The target was a CoA-binding domain-containing protein from Bacteroidota, with the sequence: MKRTLIIGASVNPSRYANIAANKLVAFGHQILLLGLKKGTLLGETIQTEKVNWENVDTVTLYINPTRQPEYYDYIISLNPKRVIFNPGTENAEFQSILLSKNIIPVEACTLVMLVTGQY

The starting binder was a nanobody, numbered sequentially rather than by an antibody scheme: QVQLVETGGGLVQPGGSLKLSCAASGSSVSNYLMGWYRQAPGKQRELVATMFPDGRTRSEDSVKGRFTISRDNAKNTVYLQMNSLKPEDTAVYYCNALSVSGNIRDYWGQGTQVTVSS

In silico complex, binder last:
């Protein structure tokens, strides 16, 4: 079980972040949700403010690189083991920062990792 | 796109067995992460078994040792063999297909009712 923060969470079922949230829970992972619009997904609240969560194993990004800088300090403060950069979210600057903090940057699709058993 | 039709549900006594079928059309089941989910009244839908595209399988702890997922590529069908059925297995069972090739897409069947009653 890997406690996972989804940044870019949405109640819109056509969004990849929404499908990812559903499959993460289906595979027995706890989810934490941060997004632009407050809502409820899988019994969890989508927070619109940066909550200081504890014991976050993984952060998975569904926000484009131009929105990521405001999250650098926040994500580092959570001290996750890894940060997943889903397709279209790749950010060399942030990945370099993460490496300097001993946080593993992963360029991968979360759903592909689940499908292939590599999550 | 794939279309999924579940069959094989019904009424069965505790301790009995059923085999559910999920017939797929429009695309091969081997291209998808295939899953059986169930939803009991008033509860959230839960995953019970998974068939990975490469043929690996997983049964969730709640049904481990009792339910087995299998696939027949020639018939383009995924099965759920349910043994040692209990009243708590009563639910609507749904087949799901997830594609991660190209656009990510999630497909559901209409479901089949399984009722385990003494």

All structures and effects on binding described here were predicted by computation, not measured.

The first design carried P53I/V100L. In the starting nanobody, which served as the initial reference, Pro53 of CDR2 rested against target Val115, and Val100 of CDR3 against target Leu111, Val112 and Val115. Put simply, the pair was predicted to make the binder hold the target far less tightly. No reliable binding mode emerged, so contacts could not explain why larger aliphatic side chains fared poorly on this nonpolar patch.

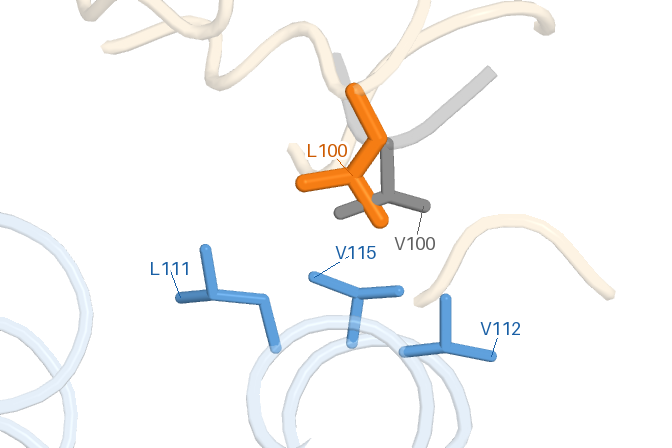
V100L is shown with the old side chain in gray, the new one in orange, and target Leu111, Val112 and Val115 in blue. Only one of the repeated predictions is pictured each time, with dashes for its possible hydrogen bonds; only those that persist from model to model count as bonds in the text.

In N31D/R56K/R58N, binder Asn31 had lacked a stable partner, Arg56 had grazed target Val115, Thr116 and Gly117, and Arg58 had hydrogen-bonded to the backbone of target Phe27. Incorporating these edits was expected to reduce affinity sharply, and they were dropped. The complex could not be modelled with confidence; asparagine may have been too short to reach the backbone as arginine had.

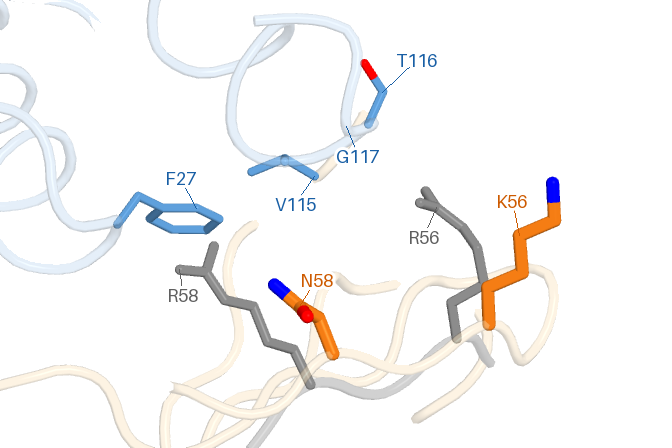
R58N and R56K are shown with target Phe27, Val115, Thr116 and Gly117.

R56K/R58N/N103V combined the same arginine edits with one at CDR3 Asn103, which had brushed target Tyr16. This mutant looked like a long step backward in predicted binding. Its placement was again uncertain, and suspicion fell on the shared arginine edits.

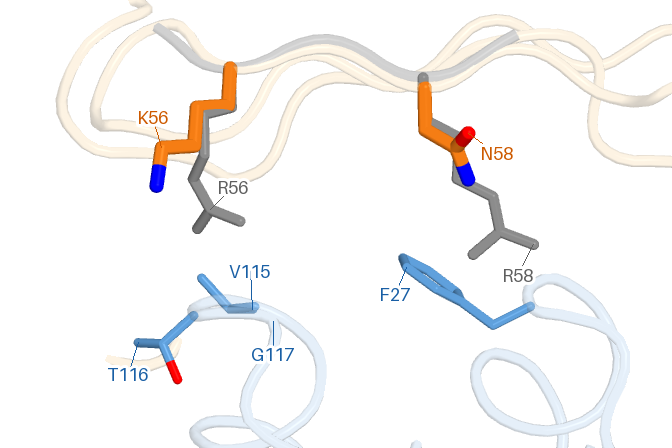
R58N and R56K are overlaid on the reference pose beside target Phe27, Val115, Thr116 and Gly117.

R58N/R105A left binder Arg56 intact, replacing Arg58, the partner of target Phe27, and Arg105, which had no persistent contact. In short, the modelled binder held on far more weakly and had no well-defined position. R58N was common to three such designs, suggesting that the backbone hydrogen bond mattered, although the edit was never tested alone.

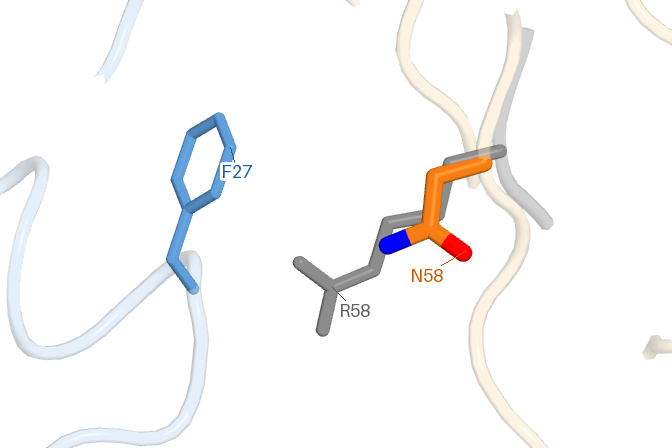
R58N is overlaid on the reference pose beside target Phe27.

R56G/N96S removed the binder side chain that skimmed target Val115 to Gly117 and shortened CDR3 Asn96, which had hydrogen-bonded to target Lys23. Together the edits greatly lowered computed affinity, leaving the starting nanobody as the reference. No dependable complex was obtained. Glycine might have loosened CDR2, or serine might have fallen short of the lysine.

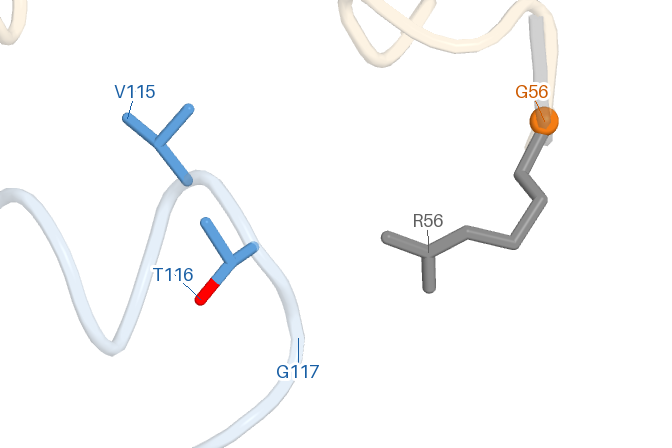
R56G is overlaid on the reference pose beside target Val115, Thr116 and Gly117.

P53I/L98F/V100L joined the first design's edits, both facing target Val115, to one at CDR3 Leu98, which had lain against target Lys23. The mutant looked like an improvement in predicted binding and became the reference. Phe98 reached target Ile19 and Val115 as well as Lys23, Ile53 added a backbone-to-backbone hydrogen bond to its packing with Val115, and Leu100 kept the valine's partners. Binder Thr50 now met target Phe27, and binder Phe52 met target Thr116 and Gly117. Hydrogen bonds were lost from binder Tyr37 and Asn96 to target Lys23, and from the backbone of binder Ile104 to target Tyr16.

Only L98F separated this design from the first, so it made the difference in that background. Its ring probably bridged nonpolar surfaces that leucine could not span, outweighing the lost polar contacts.

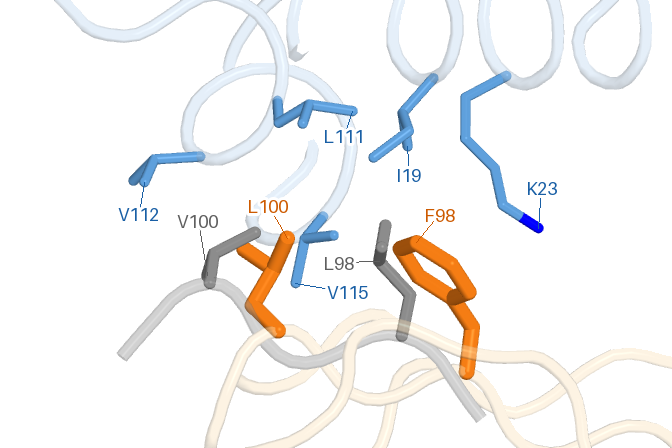
V100L and L98F are shown with target Ile19, Lys23, Leu111, Val112 and Val115.

S28T/G102D altered Ser28 of CDR1 and Gly102 of CDR3, neither of which consistently touched the target. Put simply, the binder was predicted to stick about as before, and the reference was kept. The new residues also lacked lasting contacts, which probably explained the tolerance.

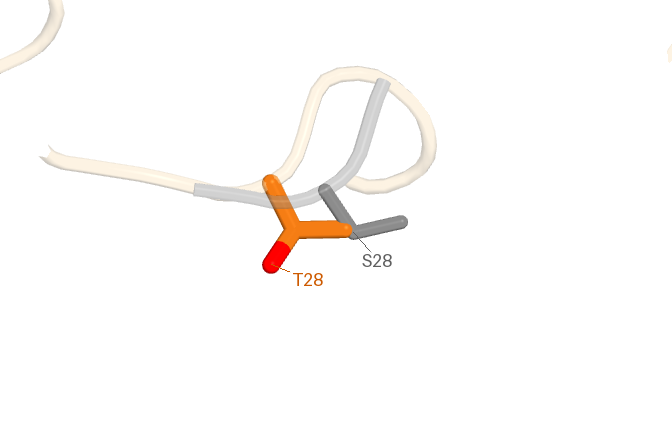
S28T is shown, with no target residue near enough to be drawn.

F52Y/I53M/D54H changed a stretch of CDR2 in which Phe52 had contacted target Phe27, Thr116 and Gly117, Ile53 had engaged Val115, and Asp54 had just reached Thr116. Incorporating the edits was expected to cut affinity severely, and they were discarded. Without a credible pose the cause remained open, though flexible methionine may have supported the backbone hydrogen bond less well than branched isoleucine.

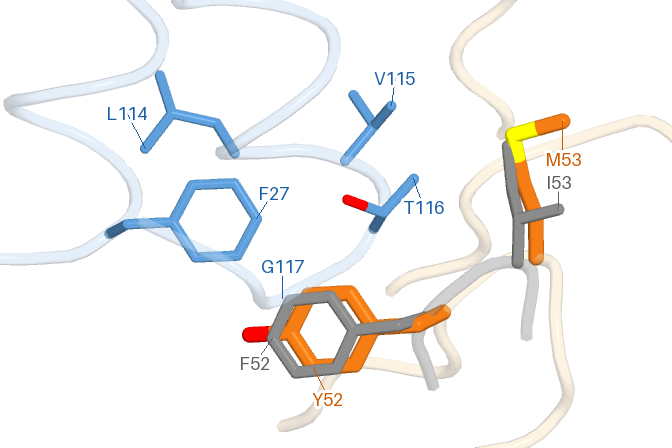
F52Y and I53M are shown with target Phe27 and Leu114 to Gly117.

L33T/R56Y/F98S involved every CDR. Leu33 had sat against target Phe27 and Val115, Arg56 had hydrogen-bonded to the backbone of target Thr116 and Gly117, and Phe98 had spanned target Ile19, Lys23 and Val115. In the prediction this mutant was a major setback, with no settled orientation. Small polar residues at 33 and 98 plausibly stripped the hydrophobic cover from Val115, although losing the arginine could also have contributed.

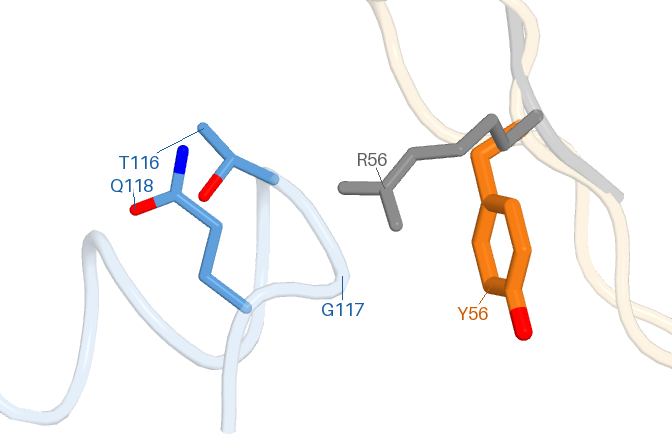
R56Y is overlaid on the reference pose beside target Thr116, Gly117 and Gln118.

S28T/I104P paired the edit at the non-contacting Ser28 with one at CDR3 Ile104, which had leaned on target Tyr16 and Ile19. The modelled binder stuck more tightly, and both edits passed into the reference. Pro104 kept the same partners and Thr28 found none, so the contacts did not explain the gain. Since S28T had appeared in a neutral design, proline was the likelier cause, perhaps by stiffening the loop in its bound shape.

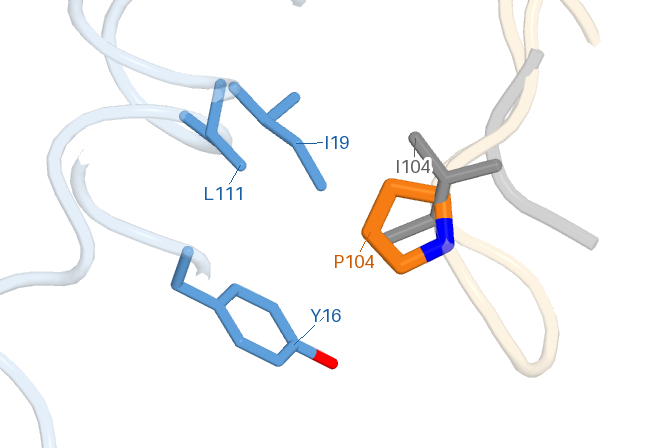
I104P is shown with target Tyr16, Ile19 and Leu111.

L100M/P104L/D106E lay within CDR3, where Leu100 had covered target Leu111, Val112 and Val115, Pro104 had met Tyr16 and Ile19, and Asp106 had formed a salt bridge with Lys23. Introducing these edits reduced predicted affinity steeply, and none was retained. The binder could not be placed reliably. Hydrophobicity and charge were broadly conserved, which suggested that side-chain length or loop rigidity also mattered.

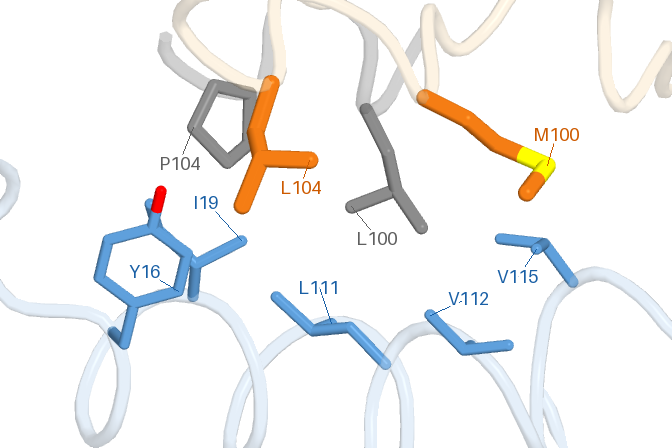
P104L and L100M are overlaid on the reference pose beside target Tyr16, Ile19, Leu111, Val112 and Val115.

F52M/R56N/R58L replaced the CDR2 ring that contacted target Phe27, Thr116 and Gly117, along with Arg56 and Arg58, which had hydrogen-bonded to the target backbone at Thr116 and Phe27, respectively. This mutant looked like a large step backward in computed binding. Met52 touched target Phe27 and Val115, but Asn56 had no stable contact, Leu58 only grazed Phe27, and binder Leu47 and Thr50 lost their hold on that ring. The likely cost lay in the missing backbone bonds and the poorer enclosure of Phe27.

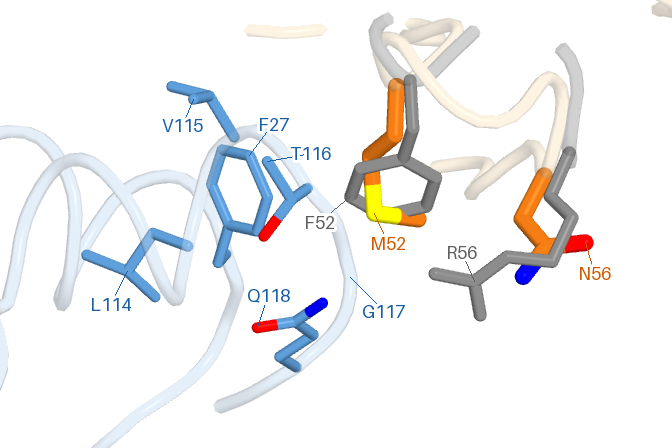
F52M and R56N are shown with target Phe27 and Leu114 to Gln118.

N31D/D54G/G102D involved the binder's periphery: Asn31 had no regular partner, while Asp54 and Gly102 had lightly touched target Thr116 and Tyr16, respectively. Put simply, the edits were predicted to make the binder stick far more tightly, and this design became the reference. Asp31 and Gly54 made no lasting contact, Asp102 only brushed Tyr16, and binder Phe52 regained packing against target Val115. These changes hardly accounted for so large a gain. Glycine may have relaxed the CDR2 turn, or the redistributed charge may have suited the target, but no edit was isolated.

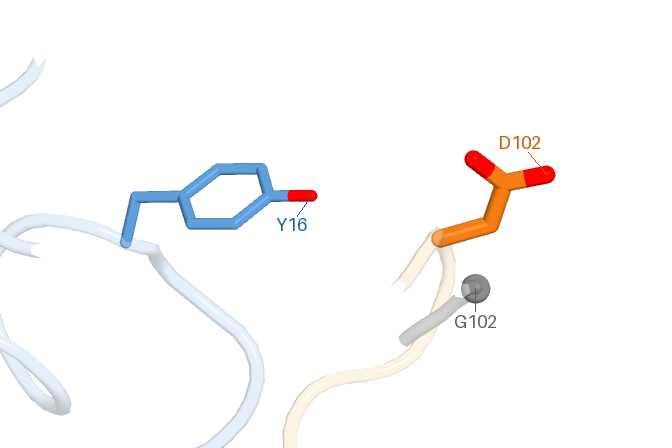
G102D is shown with target Tyr16.

In F52Y/D102G/D106N, binder Phe52 had contacted target Phe27 and Val115 to Gly117, Asp102 had skimmed Tyr16, and Asp106 had paired with Lys23. Incorporating the edits was expected to reduce affinity, so the reference stood. Tyr52 and Gly102 kept their predecessors' contacts, whereas Asn106 formed a hydrogen bond in place of the salt bridge. Weaker attraction to the lysine was a plausible reason, though the other edits could not be excluded.

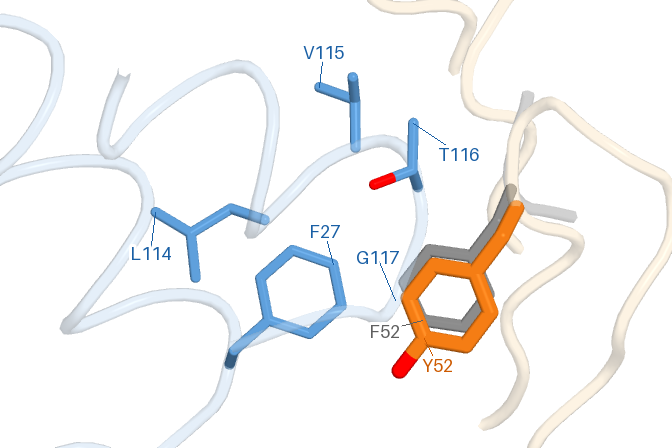
F52Y is shown with target Phe27 and Leu114 to Gly117.

F52Y/F98D again added a hydroxyl to the binder ring beside target Phe27, and replaced the ring lying across target Ile19, Lys23 and Val115. The mutant looked far worse in predicted binding and yielded no trustworthy pose. Because Tyr52 had preserved its contacts in the preceding design, Asp98 was the stronger suspect: even near a lysine, a carboxylate would be costly to bury against isoleucine and valine.

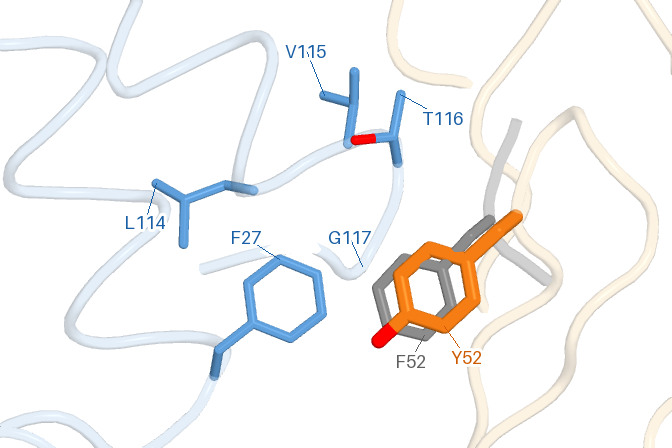
F52Y is overlaid on the reference pose beside target Phe27 and Leu114 to Gly117.

T50S/F98G/L100M altered binder Thr50, which had touched target Phe27, together with Phe98 and Leu100, which had converged on target Val115. In brief, the modelled binder held far less tightly, and its position was unresolved. Glycine presumably left a gap where the ring had been, in keeping with the serine and aspartate designs at 98, although each carried other edits.

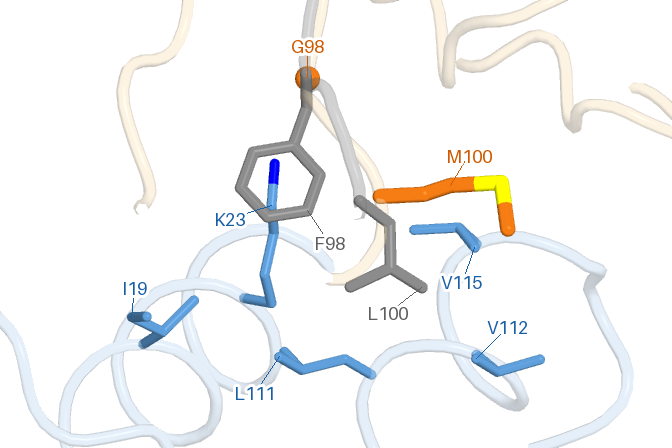
L100M and F98G are shown with target Ile19, Lys23, Leu111, Val112 and Val115.

The best design overall therefore carried S28T/N31D/P53I/D54G/L98F/V100L/G102D/I104P. It had a confidently modelled interface and was predicted to bind far better than the starting nanobody. Its sequence was: QVQLVETGGGLVQPGGSLKLSCAASGSTVSDYLMGWYRQAPGKQRELVATMFIGGRTRSEDSVKGRFTISRDNAKNTVYLQMNSLKPEDTAVYYCNAFSLSDNPRDYWGQGTQVTVSS

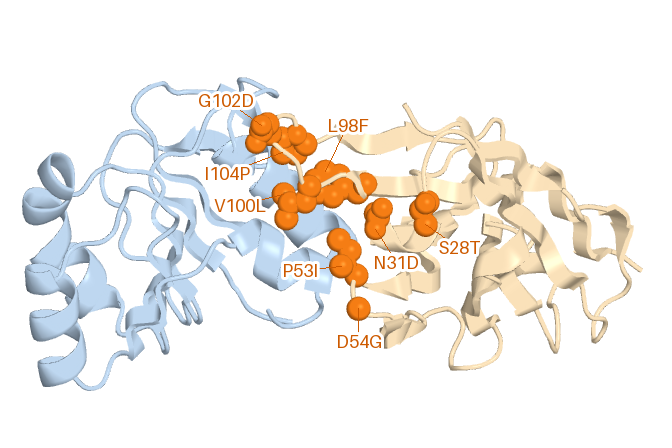
The whole final complex is shown with the target in pale blue, the binder in pale orange, and side chains differing from the start as orange spheres.

Taken together, the predictions favored a binder that covered the target's nonpolar helical surface with well-fitted hydrophobic side chains. The clearest preference was for an aromatic ring at binder position 98, spanning target Ile19, Lys23 and Val115. Around it, binder Leu100 covered target Leu111, Val112 and Val115, Ile53 both packed against Val115 and bonded to its backbone, and a rigid Pro104 met Tyr16 and Ile19. Binder Leu33, Leu47, Thr50 and Phe52 enclosed target Phe27. The favored polar anchors were long arginines at 56 and 58, reaching the target backbone at Gly117 and Phe27, and an aspartate at 106 opposite target Lys23. At the binder's periphery, Asp31, Gly54 and Asp102 were favored as a group. The predictions disfavored designs that put a small or polar residue at 98, replaced the CDR2 arginines, lengthened or neutralized Asp106, or enlarged 53 and 100 without Phe98, although each of these lessons rested on edits made in combination.